The target was a cupin type-2 domain-containing protein from the Terrabacteria group, possibly a single domain of it: MFVGKGEPTPVEMIPGIFRKTMSTTAGMMLCEMTLRSGTHVPAHSHPHEQIGYVVSGSLRLRIGSEERRLDPGDAYGIPGGVEHEAWAEADTVLVEVFHPQREDYR

The starting binder was a nanobody (VHH), numbered sequentially along its chain: DVQLVESGGGLVQAGGSLGLSCAASGTISNRNPMGWYRQAPGKQREMVATSEYAGYTIYADSAKGRFTISRDNAKNTVYLQMNSLKPEDTAVYYCNYVELSASGQIKKYWGQGTQVTVSS

The predicted pose of the binder on its target:
């Protein structure tokens, strides 16, 4: 299955943070995330493992006790159940993959 | 649970000013975003300004330089000062509070809205 960039509808998750659910298979889900500068994703965890890639912008990400600033081209991996928290230090675009797929994001 | 009550809307001439307020009742956290959305007739609801944790504020491009959000955590109240109003600012303005639980669940609370009408 192919998905054009204009086909998924953006969903505002929290103020200034948008998700486009791009593609979903039985075990995996790929999302594009758009975060306005100054937005914050409060600390949380979920059972789904998550990997991501910074397309543009600047993201400060805490995974458990470790925190890094991520620039375009950088990637991250968040094991299931691990608390994480993020801050967009610029207008930021991410690509994220979840396993298993997040049914609440369909 | 959380209830939000807006006030301060009304009719104003272009170039004028209005202040909106929204009082929250129930259990809220100053770590969660609280702010303002608006919906003009025939349009989708859009974010105007949001007060984030740690003093960050977010403004829609249309609001920057004209609107100022502030938050009084002791009163669980958020304010929107709107200056240099234009007819295109005419909309129902809604207060918003968003909880992100430790398990990552998002719950959104909305007020009933207050009408702002800007005449030319």
């Amino acid at each position: 299955m192919f998905v054009g960039k204009g086909e998924p509808t953006p969903v505002e998750m929290i103020p200034g943070i948008f998700r486009k659910t791009m593609s979903t298979t039985a075990g995996m889900m790929l999302c594009e995330m758009t975060l306005r500068s100054g937005t914050h994703v409060p600390a949380h965890s979920h059972p789904h493992e998550q990997i991501g890639y910074v397309v543009s912008g600047s993201l400060r990400l805490r995974i458990g006790s470790e925190e890094r600033r991520l620039d375009p081209g950088d990637a991250y991996g968040i094991p299931g159940g691990v608390e994480h928290e993020a801050w967009a230090e610029a207008d930021t675009v991410l690509v994220e993959v979840f396993h298993p797929q997040r049914e609440d994001y369909r | 649970d959380v209830q939000l009550v807006e006030s301060g809307g009304g009719l104003v001439q272009a170039g004028g000013s209005l202040g909106l307020s929204c009082a929250a009742s129930g259990t809220i956290s100053n770590r969660n975003p609280m702010g303002w959305y608006r919906q003009a007739p025939g349009k989708q609801r859009e974010m105007v300004a949001t007060s984030e944790y740690a003093g960050y504020t977010i403004y829609a491009d249309s609001a920057k330089g004209r609107f100022t959000i502030s938050r009084d955590n002791a009163k669980n109240t958020v304010y929107l000062q709107m200056n240099s109003l234009k007819p295109e600012d005419t909309a129902v303005y809604y207060c918003n509070y968003v909880e992100l639980s430790a398990s990552g669940q998002i719950k959104k609370y909305w007020g009933q809205g207050t009408q702002v009408t800007v005449s030319s």

The site centred on two stretches of the target, Glu12 to Gly16 and Arg36 to Ser45, each part strand and part loop. At the start, the binder's Pro33, Thr50, Val98 and Ile106 gathered around the target's Met13, Ile14 and Pro15, while the binder's Tyr37 hydrogen-bonded to the target's Glu12. CDR2 and CDR3 lay along the second stretch. All structures and outcomes here came from prediction, not measurement, and real binding may differ. Each trial was built on the best design so far, the incumbent, and compared with it.

In trial 1, the binder took on Glu52 to Ser, Ala102 to Gly and Ser103 to Gly, and its predicted engagement was severely impaired. Glu52 in CDR2 had grazed the target's Pro15 and Gly38 to His40. In CDR3, Ala102 had shared a backbone hydrogen bond with the target's Ser45, which Ser103 brushed. The variant had no reliable placement, and the mutations could not be judged separately.

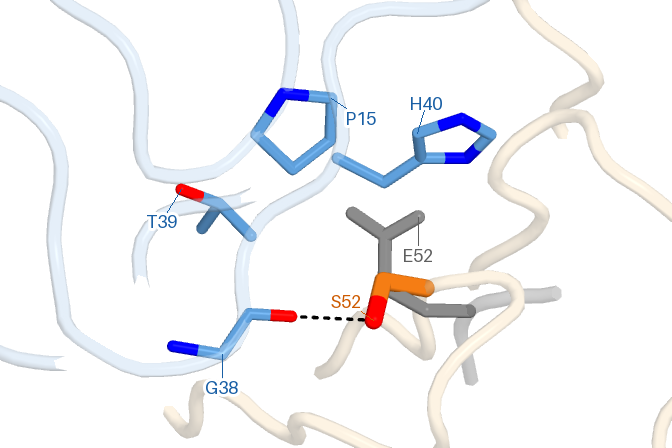
Binder Glu52 to Ser beside target Pro15, Gly38, Thr39 and His40, with the old side chain gray, the new one orange and the target's residues blue. The close-ups each come from a single predicted structure, whose polar contacts are dashed; only those that persist from model to model count as bonds in the text.

Trial 2 combined Leu100 to Asp, Ala102 to Val and Gly104 to Met, and the consequence was greatly weakened predicted binding. Leu100 had rested on the target's Val41, Pro42 and His44, a largely nonpolar patch where a carboxylate would be costly to bury. That may have contributed, but there was no trustworthy complex to examine.

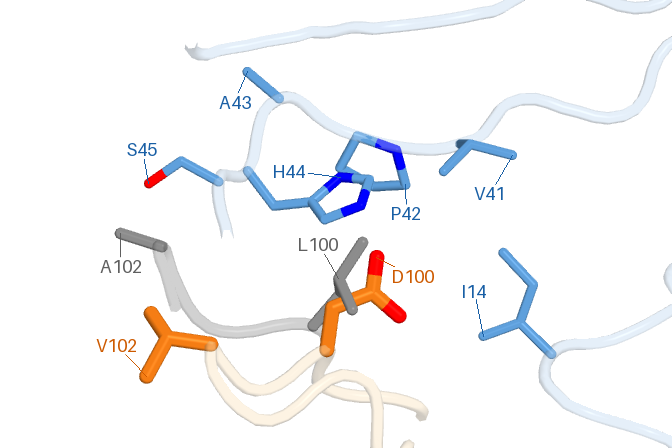
Binder Leu100 to Asp and Ala102 to Val, overlaid on the earlier pose, with target Ile14 and Val41 to Ser45.

Trial 3, Gly104 to Met alone, had far lower predicted affinity than the incumbent. The CDR3 glycine had skimmed the target's His44 and Ser45. Methionine adds bulk and restricts the backbone, which this version of the loop perhaps could not accommodate, and the binder's position became uncertain.

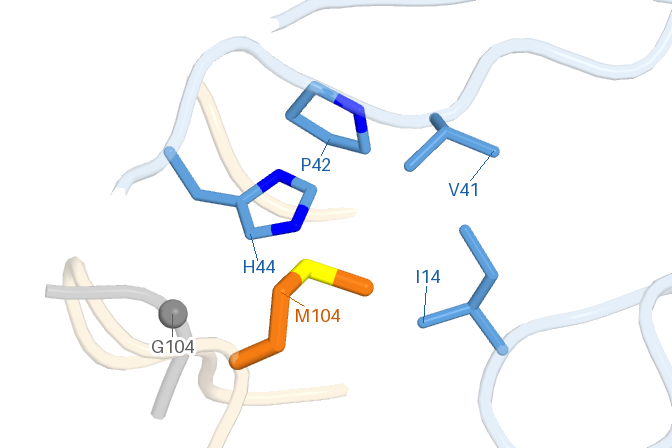
Binder Gly104 to Met with target Ile14, Val41, Pro42 and His44.

With Asn96 to Tyr in trial 4, the modelled association deteriorated sharply. Asn96, at the base of CDR3, had only just reached the target's Pro15. No dependable pose emerged, possibly because the ring crowded the residues around that proline.

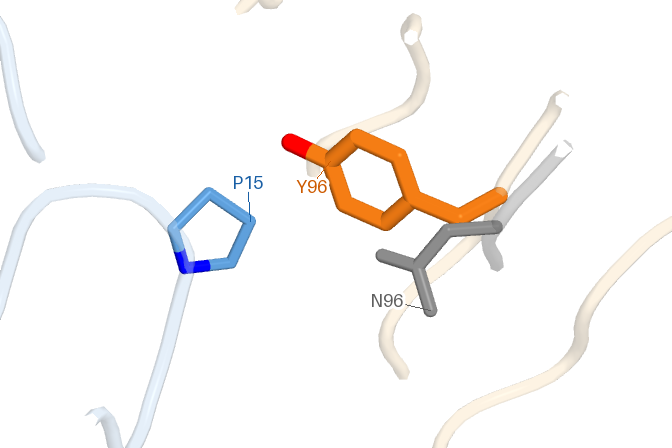
Binder Asn96 to Tyr with target Pro15.

Once Glu52 to Ser was made alone in trial 5, the binder was expected to grip far more loosely. This mutation from trial 1 was therefore enough to unsettle the complex. The glutamate's light contacts around the target's His40 did not explain so large an effect.

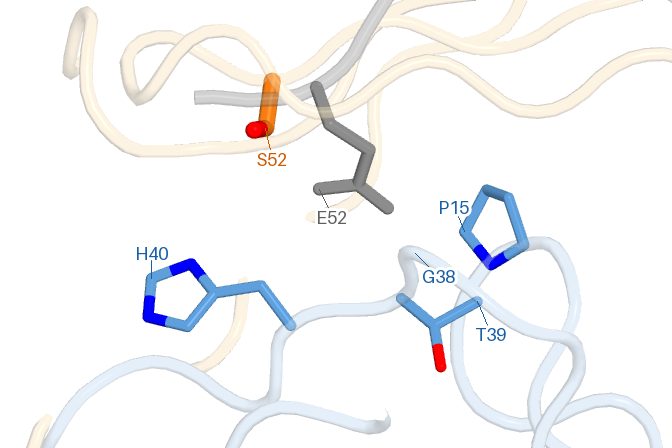
Binder Glu52 to Ser with target Pro15, Gly38, Thr39 and His40.

When the binder took on Pro33 to His, Glu52 to Arg and Leu100 to Met in trial 6, predicted engagement fell steeply. Pro33 in CDR1 had lain against the target's Pro15, and no credible pose showed what replaced that contact. Losing Glu52 was one suspect, given trial 5, though it was not isolated here.

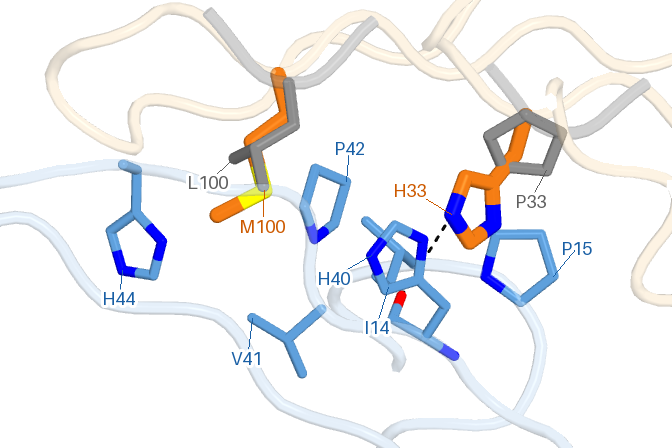
Binder Leu100 to Met and Pro33 to His with target Ile14, Pro15 and His40 to Pro42, plus His44.

In trial 7, the consequence of Tyr56 to Phe, Val98 to Tyr and Lys108 to Thr was much weaker predicted binding. Tyr56 had only brushed the target's Gly38, but Val98 had fitted against Ile14 and Pro15, and Lys108 had hydrogen-bonded to the backbone of Glu12 and Met13. Crowding at 98 or lost reach at 108 could each explain why the variant could not be placed.

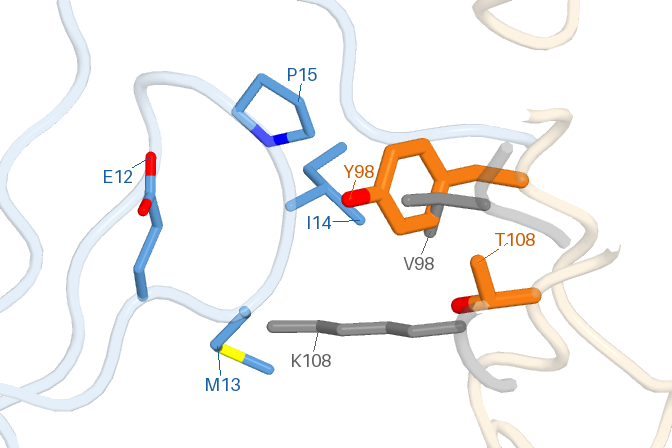
Binder Val98 to Tyr and Lys108 to Thr with target Glu12 to Pro15.

Trial 8, Ala102 to Ile, had lower predicted affinity. Alanine had bonded to the target's Ser45 through its backbone, so a larger side chain offered no obvious gain. The branched isoleucine may have disturbed the tip of CDR3, although the pose was too uncertain to tell.

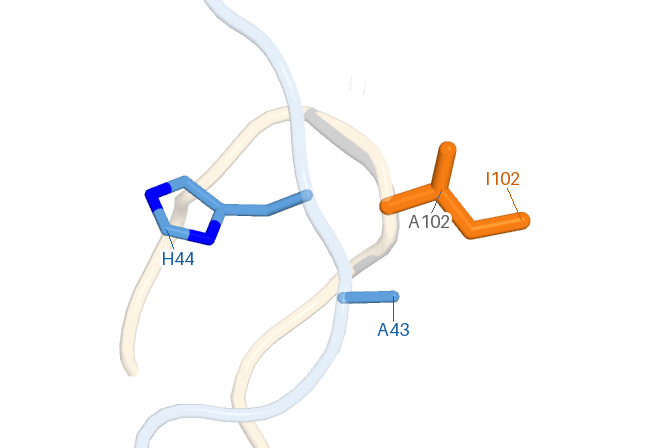
Binder Ala102 to Ile with target Ala43 and His44.

With Leu100 to Ser in trial 9, the computed association deteriorated badly and no convincing complex formed. Serine is small and polar, and presumably could not cover the target's Val41, Pro42 and His44 as leucine had.

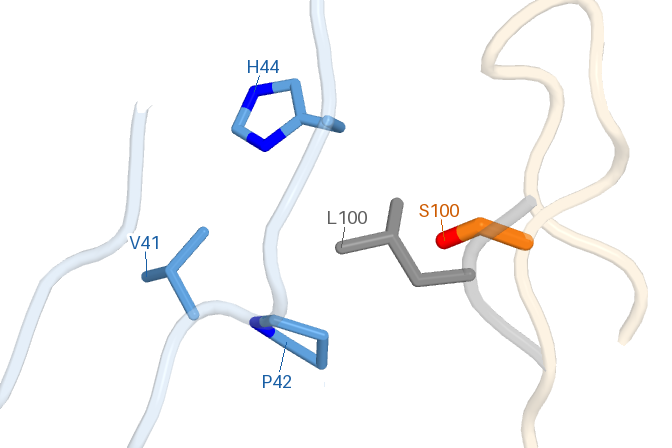
Binder Leu100 to Ser, overlaid on the earlier pose, with target Val41, Pro42 and His44.

Once Tyr53 to Thr was made in trial 10, the binder was predicted to grip more tightly, and this variant became the incumbent. The CDR2 tyrosine had leaned on the target's His40, whereas threonine made no lasting contact. The binder's Lys108 also lost its bond to the Met13 backbone. These losses did not explain the gain, though removing the ring may have let CDR2 settle more comfortably.

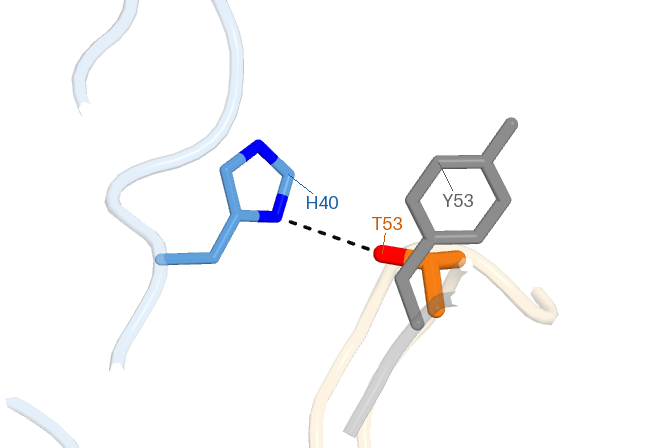
Binder Tyr53 to Thr with target His40.

In trial 11, the new incumbent took on Gly104 to Met, and predicted engagement was again heavily impaired. The glycine had been lightly touching the target's His44, Ser45 and Arg102. As in trial 3, methionine alongside the binder's Leu100 gave no reliable pose.

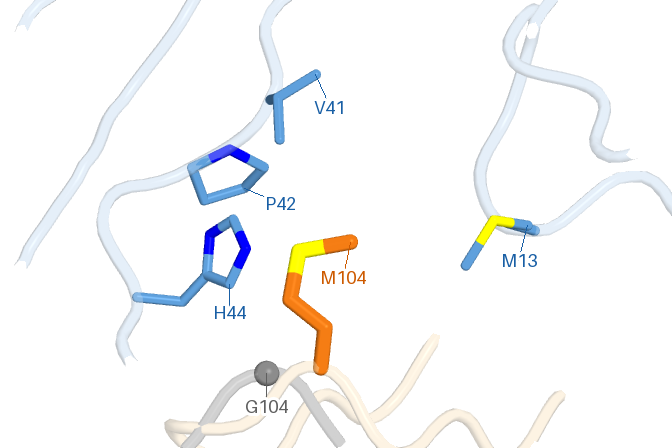
Binder Gly104 to Met with target Met13, Val41, Pro42 and His44.

The consequence of Lys108 to Gln in trial 12 was a large drop in predicted binding, with the placement left in doubt. Lysine had still been donating a hydrogen bond to the backbone of the target's Glu12. Glutamine can donate one too, but is shorter and neutral, so reach or positive charge near that acidic residue probably mattered.

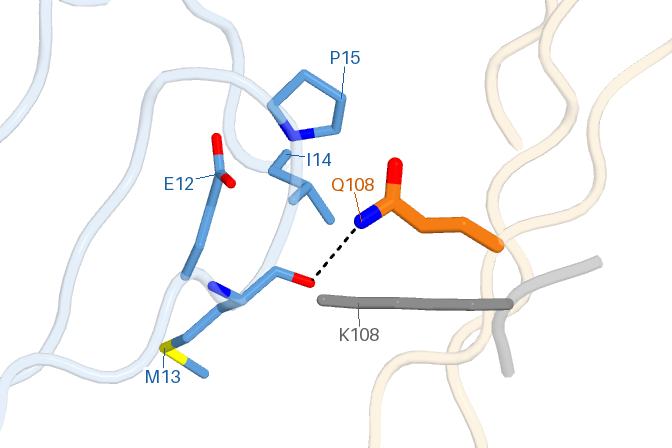
Binder Lys108 to Gln with target Glu12 to Pro15.

Trial 13, with Ile58 to Leu, Leu100 to Ile and Gly104 to Met, had higher predicted affinity, and all three mutations were carried forward. In CDR2, Leu58 lay against the target's Arg36 and Thr39, where isoleucine had met Gly38 and Thr39. Ile100 kept leucine's contact with Pro42 and added Ile14, while Met104 settled onto Val41 and His44. Since Met104 had fared poorly alone, its effect seemed to depend on the accompanying mutations. The different branching of Ile100 may have made room for it, but no single mutation could be credited.

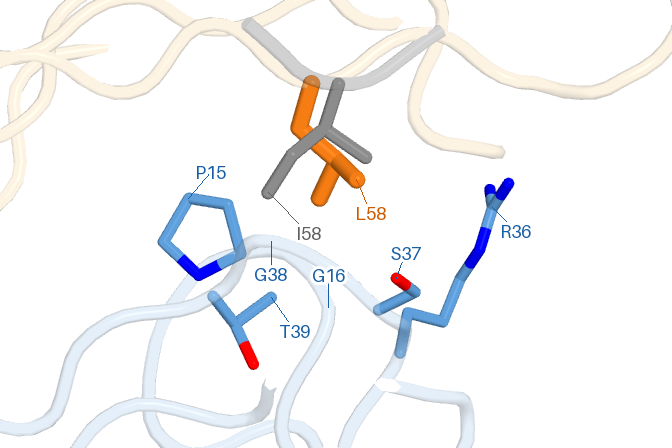
Binder Ile58 to Leu with target Pro15, Gly16 and Arg36 to Thr39.

With Pro33 to Phe in trial 14, the modelled association improved greatly, and the variant became the incumbent. Proline had reached only the target's Pro15, but the phenyl ring spanned Ile14, Pro15 and Pro42, probably filling a hydrophobic space between the two stretches. The binder's Arg31 gained a hydrogen bond to the Ala43 backbone, its Met47 met Arg36, and its Leu58 took over from Tyr56 at Gly38. The gain came even though the binder's Tyr59 lost a backbone hydrogen bond, and its Asp61 a salt bridge, to the target's Arg36.

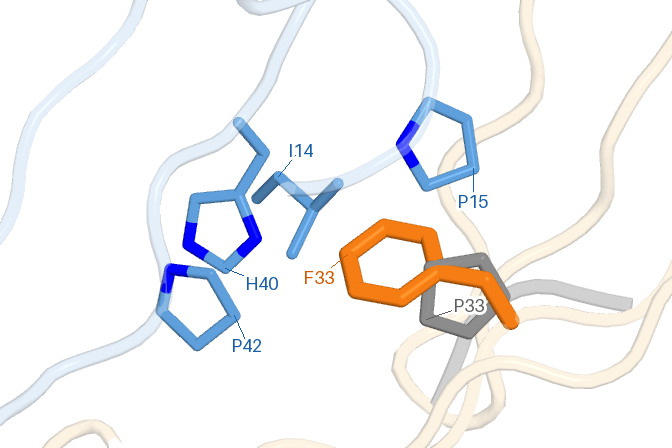
Binder Pro33 to Phe with target Ile14, Pro15, His40 and Pro42.

Once Tyr56 to Arg, Ser101 to Asn and Ile106 to Thr were made in trial 15, the expected grip was looser. Tyr56 had by then been lying against the target's His40 and Trp87, and arginine kept those contacts without the hydrogen bond to Trp87. Asn101 lost serine's faint contact with His44, and Thr106 only skimmed Met13 and Ile14, which isoleucine had covered. That thinner hydrophobic cover was a plausible, unisolated cause. New contacts from the binder's Ser103 and Met104 did not compensate.

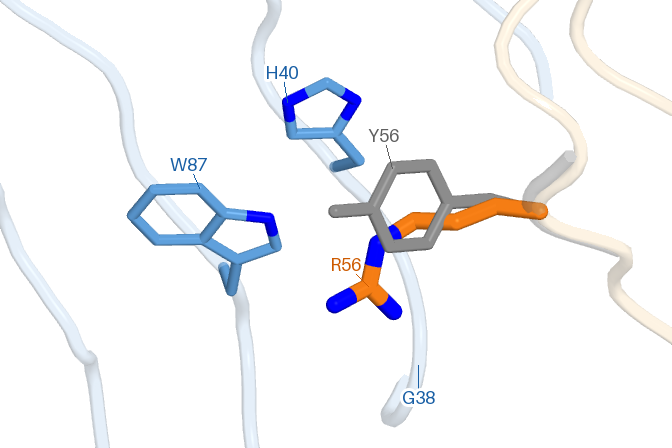
Binder Tyr56 to Arg with target Gly38, His40 and Trp87.

When the binder took on Thr50 to Ser in trial 16, predicted engagement was preserved, and the incumbent stayed. Both side chains sat against the target's Pro15, so the threonine methyl appeared dispensable. The binder's Tyr59 and Asp61 regained their bonds to the target's Arg36 while Leu58 lost touch with it, for no net benefit.

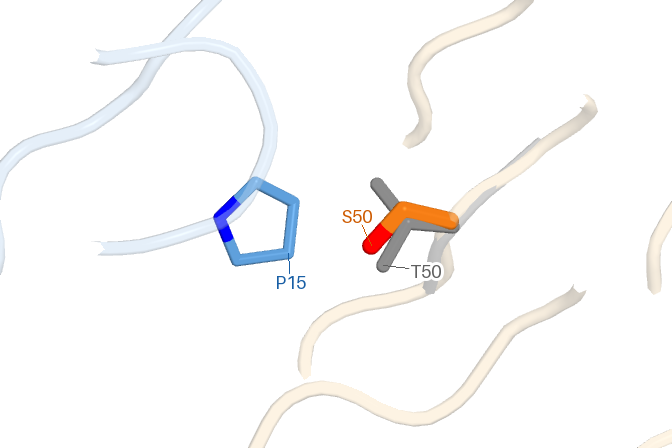
Binder Thr50 to Ser with target Pro15.

In trial 17, the consequence of Phe33 to Gln, Leu58 to Lys and Ile100 to Phe was greatly weakened predicted binding. Gln33 kept only the target's Pro15, giving up Ile14 and Pro42. Lys58 merely grazed Gly16, Gly38 and Thr39, while Phe100 still met Pro42. The binder's Met47, Glu52 and Val98 also lost contacts, suggesting that the whole interface had loosened.

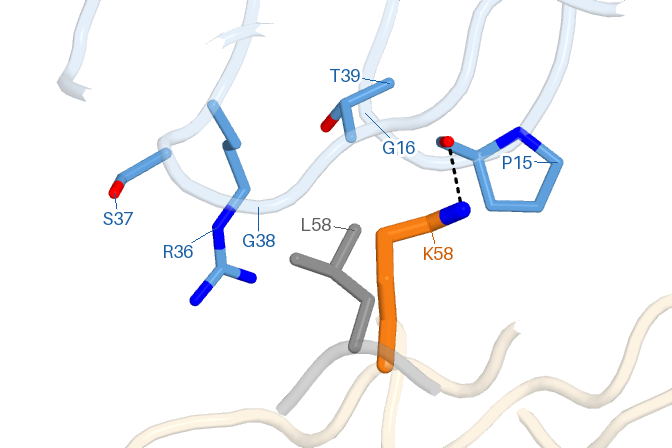
Binder Leu58 to Lys with target Pro15, Gly16 and Arg36 to Thr39.

Trial 18, Leu58 to Lys alone, had lower predicted affinity. Lysine left the target's Arg36, Gly38 and Thr39 for Pro15, and the binder's Met47 lost Arg36 as well. Repulsion between lysine and arginine was a likely reason. The drop was smaller than in trial 17, implying a further cost there from position 33, position 100 or both.

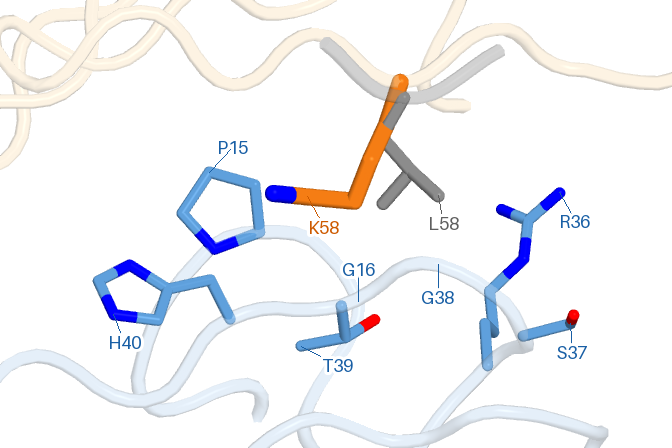
Binder Leu58 to Lys with target Pro15, Gly16 and Arg36 to His40.

With Tyr56 to Thr in trial 19, the modelled association held, and the incumbent was kept. Threonine still touched the target's His40 but lost Trp87 entirely, and the binder's Met47 and Leu58 came away from Arg36. The hydrogen bond to Trp87 therefore seemed unnecessary, making its loss a less likely explanation for trial 15.

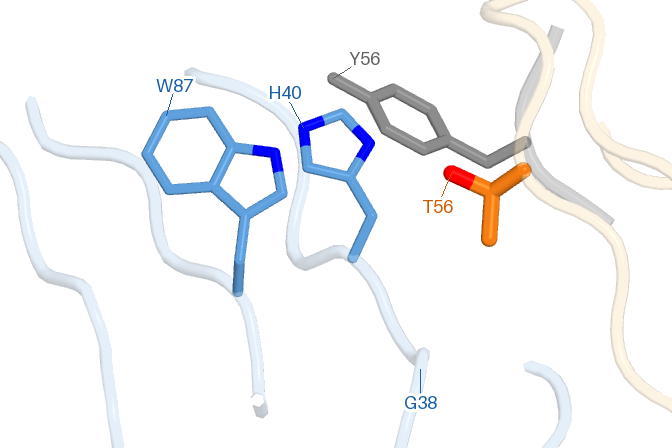
Binder Tyr56 to Thr with target Gly38, His40 and Trp87.

The best design overall was that of trial 14, carrying Pro33 to Phe, Tyr53 to Thr, Ile58 to Leu, Leu100 to Ile and Gly104 to Met. It had a confidently modelled interface and was predicted to bind far better than the start: DVQLVESGGGLVQAGGSLGLSCAASGTISNRNFMGWYRQAPGKQREMVATSETAGYTLYADSAKGRFTISRDNAKNTVYLQMNSLKPEDTAVYYCNYVEISASMQIKKYWGQGTQVTVSS

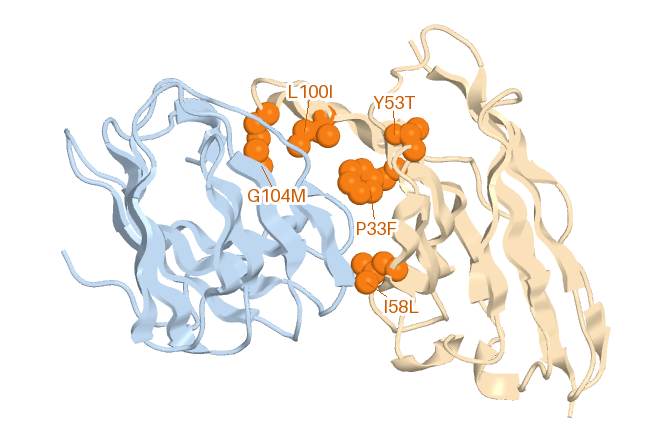
The whole final complex, with the target pale blue, the binder pale orange and side chains that differ from the start as orange spheres.

Above all, the predictions favored hydrophobic cover over the target's Ile14, Pro15 and Pro42. The binder supplied it with an aromatic ring at 33 and branched aliphatic side chains at 98 and 100, extended toward Met13 by Ile106. Met104 against the target's His44 was favored only in company with Ile100 and Leu58. Position 58 suited an uncharged aliphatic residue beside the target's Arg36, and position 53 did better with threonine than tyrosine.

The polar residues worth keeping were the binder's Lys108, bonded to the target's Glu12 backbone, and Glu52, which ended up hydrogen-bonded to the target's His40. Positions 50 and 56 tolerated smaller hydroxyl side chains, and the salt bridge to the target's Arg36 appeared optional. The predictions argued against small polar residues at 100, lysine at 58, shortening Glu52 or Lys108, and added bulk at 96 or 102.